The target was the transcriptional regulator BolA from Holospora.

Target sequence: MNFTTDSSVTNVVWVHQQLIQAFPGALVTVTDTRKDDQHLSVHIITALFKDVSLIQRHRQVYSALQGETGYRVHALSLCTQTPEEAS

Starting minibinder sequence: SELERLRRRSEALEREVLELLEKYREKARREGNPVFREVLEYKKLAAGIIRRQRERGAPNEDALENYNNMMEVIVEQLRRAAQ

Structure prediction before any mutation:
Amino acid sequence: MNFTTDSSVTNVVWVHQQLIQAFPGALVTVTDTRKDDQHLSVHIITALFKDVSLIQRHRQVYSALQGETGYRVHALSLCTQTPEEAS
Amino acid sequence: SELERLRRRSEALEREVLELLEKYREKARREGNPVFREVLEYKKLAAGIIRRQRERGAPNEDALENYNNMMEVIVEQLRRAAQ
């Protein structure tokens, strides 16, 4: 599965693709806050975060992006929730 | 400037982290909470992101923005642990 190097997609699309693959069943919203495809906001809701600390949730997200935060994506803002926390 | 604003935010976040770690020390000791280790590992991840940005010649503002976003998560985690 090639999910790291396809420069023909926007970073918004690329980030979304990585996260839906890493978190099956998650609701993932990626917003381009400055309209530059570089400063992105991610909201991810999944039951997989149940009993997972906020730090550990965010580490999982950065891991799913394969070290591209700071390279492909210049700045990333994250909101990580369980469905119960989101309701 | 934007850079000065981000640096002032970084300093404020670092102060809050230190204050929370100091305040939370006794509670974490009593409860066996691994929050100190989690904070250290997350700061290591943040340092890696900043290193990659500097290797690319990215603007300092982008590196500080990422750093501040990650420090805010540390503060939130510590606030939750302090309750």

All structures, and all effects of edits on binding, were computed rather than measured.

The first step was Y42L, which according to the structural model left binding essentially unaffected. In helix 2 of the binder, Tyr42 had rested against target Ile55, His58, Arg59 and Tyr62. The smaller leucine reached only Ile55 and His58, while binder Glu41 gained a hydrogen bond to target Gln56 that may have offset the loss. The starting design remained the incumbent, the best design so far.

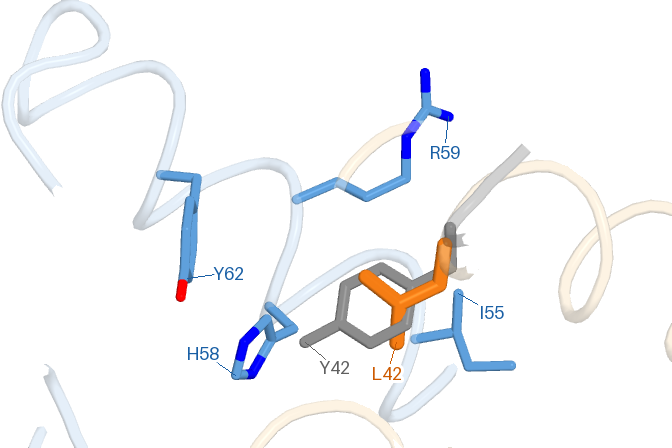
Y42L beside target Ile55, His58, Arg59 and Tyr62, with the old side chain gray, the new one orange and target residues blue. Throughout, dashed lines are the polar contacts of just the one model drawn; the text counts only contacts that most of the models share.

The Y42D/R56L/M70L form was predicted to grip the target far less tightly and was discarded. It could not be placed reliably, so its contacts were unknown. Binder Tyr42 and Met70 had both touched target Tyr62, and Arg56 had engaged target Tyr71. Burying a charged aspartate at position 42 was a plausible cost, although that edit was not isolated.

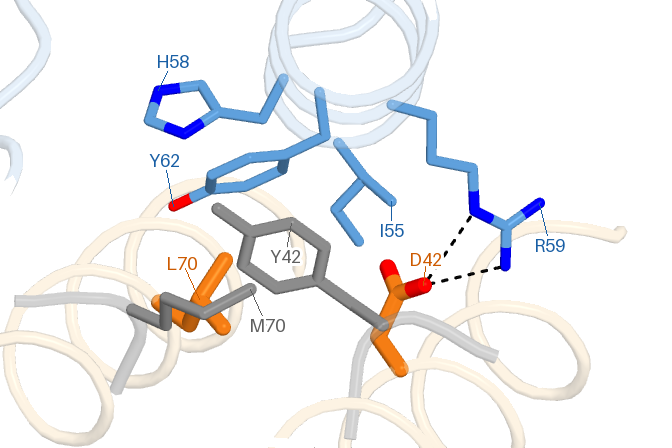
Y42D and M70L with target Ile55, His58, Arg59 and Tyr62.

For Y42M/R52Q/R56L, the computed effect was about neutral, and the incumbent stood. Like leucine, Met42 reached target Ile55 and His58, and binder Glu41 again bonded to target Gln56. Further along helix 2, Gln52 and Leu56 stayed against target Tyr71 but lacked the arginines' hydrogen bonds to the target backbone at Gly67, Thr69 and Tyr71. Those bonds appeared dispensable in this combination.

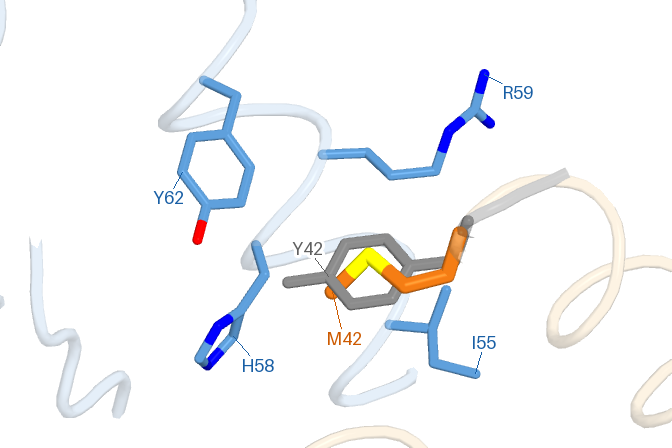
Y42M with target Ile55, His58, Arg59 and Tyr62.

With R56Q/E65D/N66Y, recognition of the target was expected to deteriorate, and the edits were dropped. In helix 3, the shorter Asp65 lost the salt bridge to target Arg34, while Tyr66 exchanged hydrogen bonds to the backbone of target His74 and Leu76 for bonding and packing with target Tyr62. Binder Tyr42 lost touch with that tyrosine and with target Arg59, suggesting that the new ring competed for space. Binder Gln56 also lacked the backbone bond to target Tyr71.

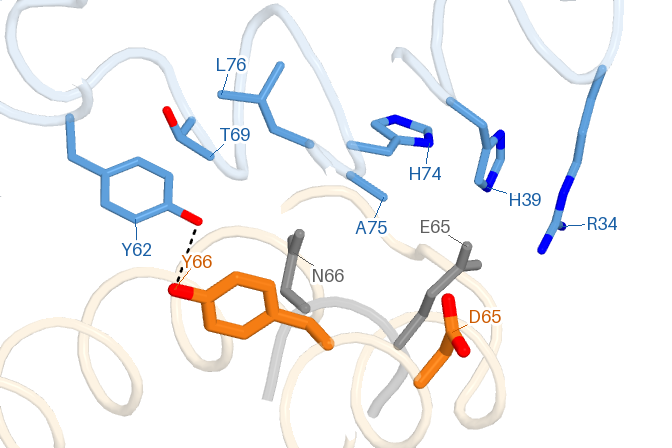
N66Y and E65D with target residues including Arg34, Tyr62, His74 and Leu76.

V73T pushed predicted binding upward, and this variant became the incumbent. Val73, in binder helix 3, had nestled against target Leu54, Ile55 and His58. Threonine, which has nearly the same branched shape, preserved that packing and added a hydrogen bond to His58. The gain probably came from giving the histidine a polar partner without disturbing the fit.

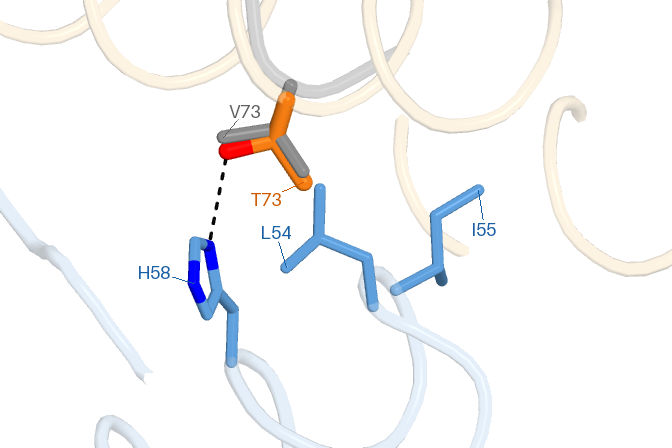
V73T with target Leu54, Ile55 and His58.

According to the structural model, L45I/R52Q/Q77Y decreased binding relative to the new incumbent, so it was not retained. Binder residue 45 shifted from target Tyr62 to Arg59, and Gln52 merely grazed target Tyr71, without arginine's backbone bonds. In helix 3, Tyr77 lay against target Ser53 and Ile55 but lost glutamine's hydrogen bonds to the backbone of target Leu54 and Ile55. Any of these changes could have contributed.

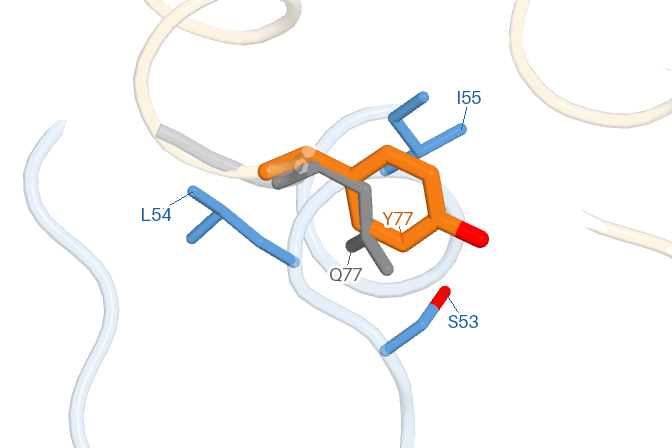
Q77Y with target Ser53, Leu54 and Ile55.

The Q53L/N69S/Q77E form was modelled as gripping about as tightly as the incumbent and was not adopted. Binder Leu53 replaced a hydrogen bond to the backbone of target His74 with packing, and Glu55 and Arg56 gained bonds to target Tyr71. The short Ser69 lost the backbone bond to target Leu76, while Glu77 kept the one to target Leu54 but not Ile55. Gains and losses may have cancelled.

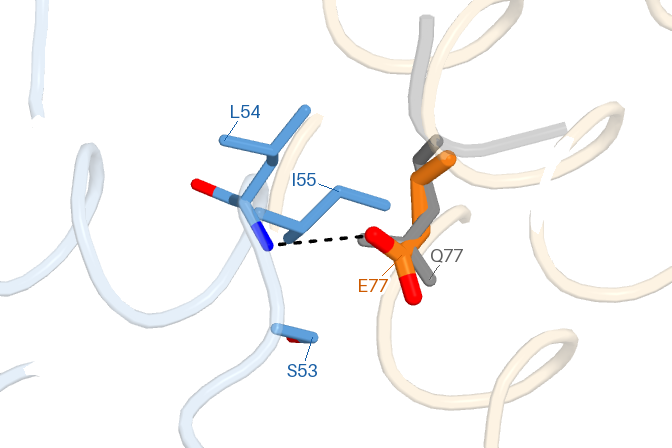
Q77E with target Ser53, Leu54 and Ile55.

The prediction for R52Q/D62N/E65Y was strongly unfavorable, leaving the incumbent in place. Binder Gln52 made no lasting contact, and Asn62 gave up aspartate's hydrogen bonds to target His39 and His74 for one to the backbone of target Gly70. Binder Tyr65 still hydrogen-bonded to target Arg34 but could not form a salt bridge. Helix 2 also lost packing against target Ile55 and Tyr62, suggesting that removing these charges together unsettled the wider interface.

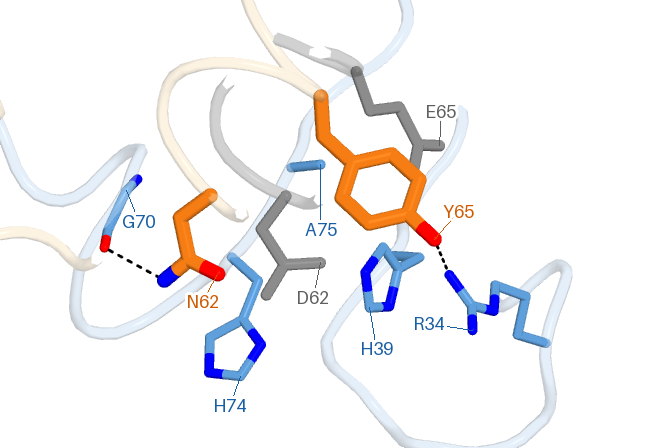
E65Y and D62N with target Arg34, His39, Gly70, His74 and Ala75.

Once Y42F/Q53L/M70I was introduced, recognition was predicted to improve, and these edits joined V73T in the incumbent. Binder Phe42 retained the reach across target Ile55, His58, Arg59 and Tyr62, so the tyrosine hydroxyl seemed unnecessary. Binder Ile70 stayed against target Tyr62, and Leu53 lay on target Gly70 and His74. As in the earlier variant containing Q53L, binder Glu55 and Arg56 gained bonds to target Tyr71. More hydrophobic side chains may have been easier to bury, but no single edit could be credited.

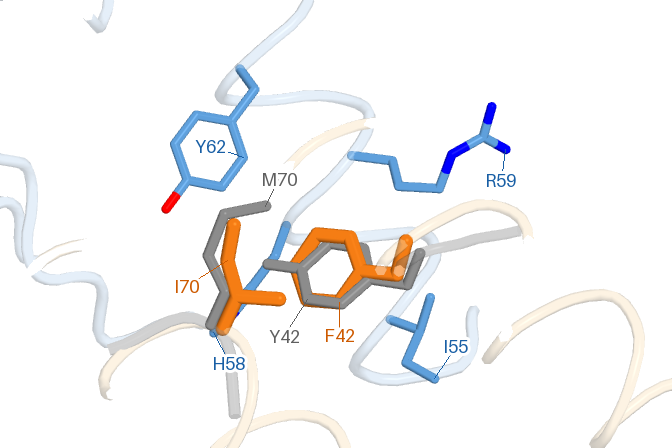
Y42F and M70I with target Ile55, His58, Arg59 and Tyr62.

F36Y moved predicted binding essentially nowhere and was not carried forward. Neither ring at this helix 2 position made a persistent contact with the target, so the added hydroxyl presumably had nothing to offer the interface.

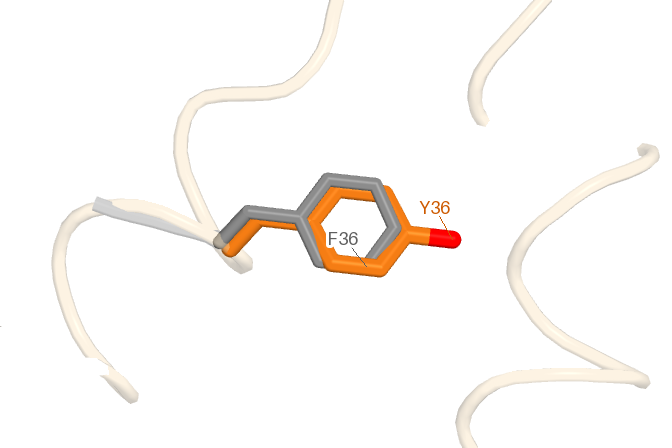
F36Y, with no target residue near enough to be drawn.

According to the structural model, Q77E alone left binding about the same, and the incumbent was kept. Like glutamine, binder Glu77 bonded to the backbone of target Leu54 and touched target Ile55, and it also reached target Ser53. Both side chains can accept a hydrogen bond at a similar distance, which probably made them interchangeable.

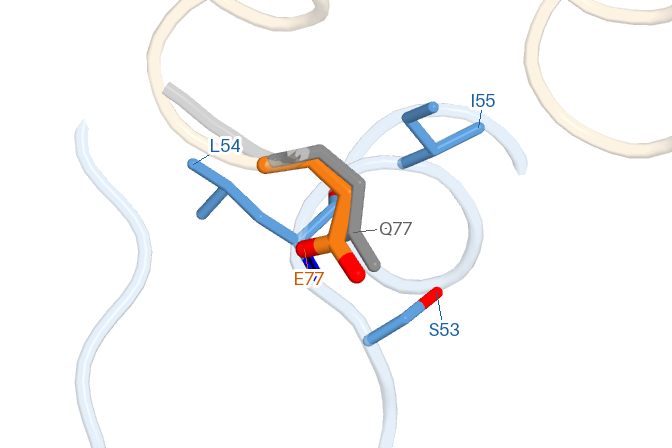
Q77E beside target Ser53, Leu54 and Ile55.

The E14Y form was predicted to hold the target far less tightly and was set aside. Glu14, in binder helix 1, had made no stable contact with the target, yet the variant had no dependable bound arrangement. The contacts did not explain this result, although an effect on the binder's own fold was possible.

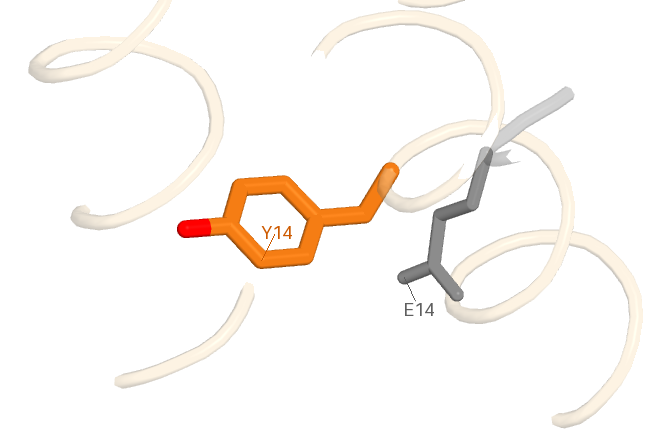
E14Y laid onto the incumbent's pose, with no target residue near enough to be drawn.

For P34R/V75T/Q77E, the computed effect was unfavorable, and the incumbent stood. Binder Arg34 only brushed target Ser53, binder Thr75 stayed off the interface, and Arg56 lost its backbone bond to target Tyr71. Because Q77E had been neutral alone and made the same contacts here, the cost probably involved P34R or V75T, perhaps through altered helix packing.

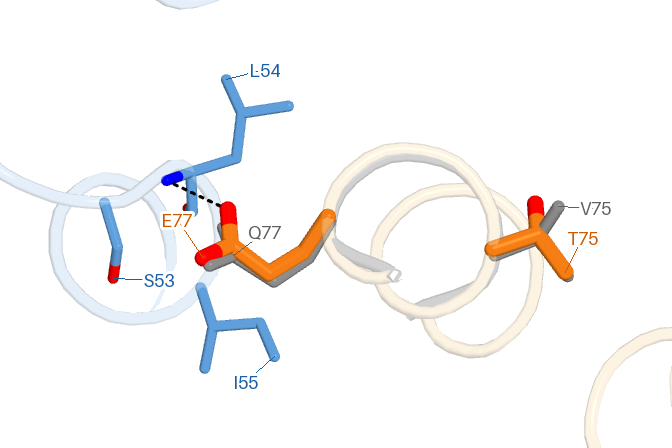
Q77E and V75T with target Ser53, Leu54 and Ile55.

I49S/R52V/Q77N drove predicted binding sharply downward and was rejected. The small, polar Ser49 lost isoleucine's packing against target Tyr62 and Thr69, and Val52 could not bond to the backbone of target Gly67 and Thr69. Bonds from binder Glu55 to target Tyr71 and from binder Asn66 to target His74 also disappeared. Since Asn77 still bonded to the target backbone, the helix 2 edits were the likelier cause.

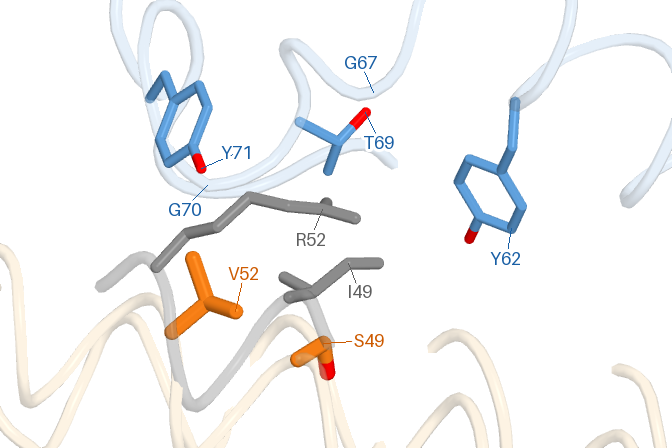
R52V and I49S with target Tyr62, Gly67, Thr69, Gly70 and Tyr71.

With L53Q/N66D/R80V, recognition was expected to deteriorate greatly, and the incumbent was retained. Binder Gln53 recovered its bond to the backbone of target His74, but Asp66 lost its own, keeping the one to target Leu76. Unlike asparagine, a charged aspartate cannot donate a hydrogen bond to a backbone carbonyl, which may have mattered. Binder Val80 removed a positive charge near target Arg57, but any relief was evidently outweighed, and binder Glu38 lost its hold on target Gln56.

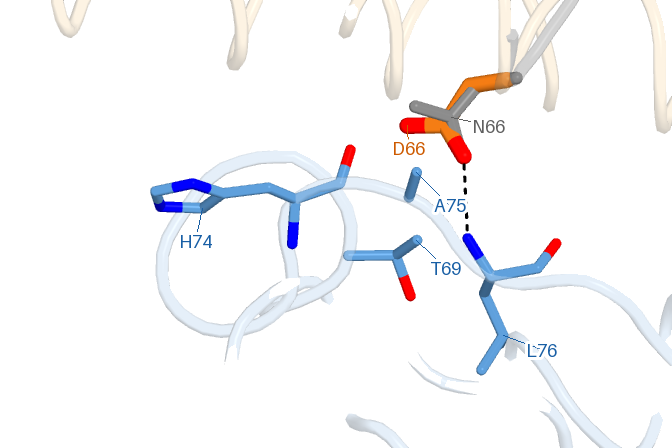
N66D with target Thr69, His74, Ala75 and Leu76.

According to the structural model, F42P greatly decreased binding, and it was discarded. No reliable placement on the target emerged. Proline removed the ring that had spanned target Ile55, His58, Arg59 and Tyr62 and, lacking a backbone amide hydrogen, probably also distorted binder helix 2.

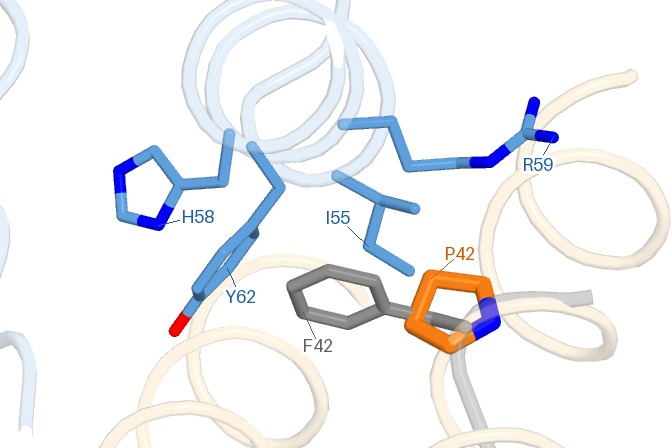
F42P laid onto the incumbent's pose, with target Ile55, His58, Arg59 and Tyr62.

The best design overall carried Y42F/Q53L/M70I/V73T. It had a confidently modelled interface and was predicted to bind far better than the starting design.

Final sequence: SELERLRRRSEALEREVLELLEKYREKARREGNPVFREVLEFKKLAAGIIRRLRERGAPNEDALENYNNIMETIVEQLRRAAQ

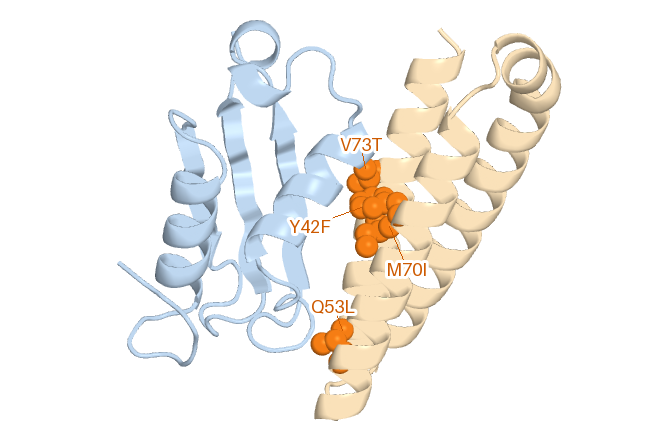
The final complex, with the target pale blue, the binder pale orange and the side chains changed by Y42F/Q53L/M70I/V73T as orange spheres.

Taken together, the predictions favored a hydrophobic center, formed by binder Phe42, Leu45, Ile49 and Ile70, around target Tyr62 and its helix. An aromatic ring at position 42 covered the most surface, although leucine and, in combination, methionine were tolerated. Beside this center, Thr73 supplied a small branched side chain able to bond to target His58, the only improvement traced to a single edit. Binder Leu53 provided nonpolar packing on the target loop at Gly70 and His74.

Around these residues, the predictions favored polar side chains matched to their partners: binder Asp62 for target His39 and His74, Glu65 for target Arg34, and Asn66 for the target backbone at His74 and Leu76. Binder Glu38 engaged target Ser53 and Gln56, while binder Arg52, Glu55 and Arg56 held the loop around target Tyr71, though the arginines were replaceable in one combination. Position 77 accepted glutamine or glutamate. The predictions argued against proline at binder position 42 and against tyrosine at position 14, despite its lack of target contacts. Less certainly, because the edits came in groups, they disfavored aspartate at 42, serine at 49, replacement of Asn66, and shortening or neutralizing the acidic contacts at 62 and 65.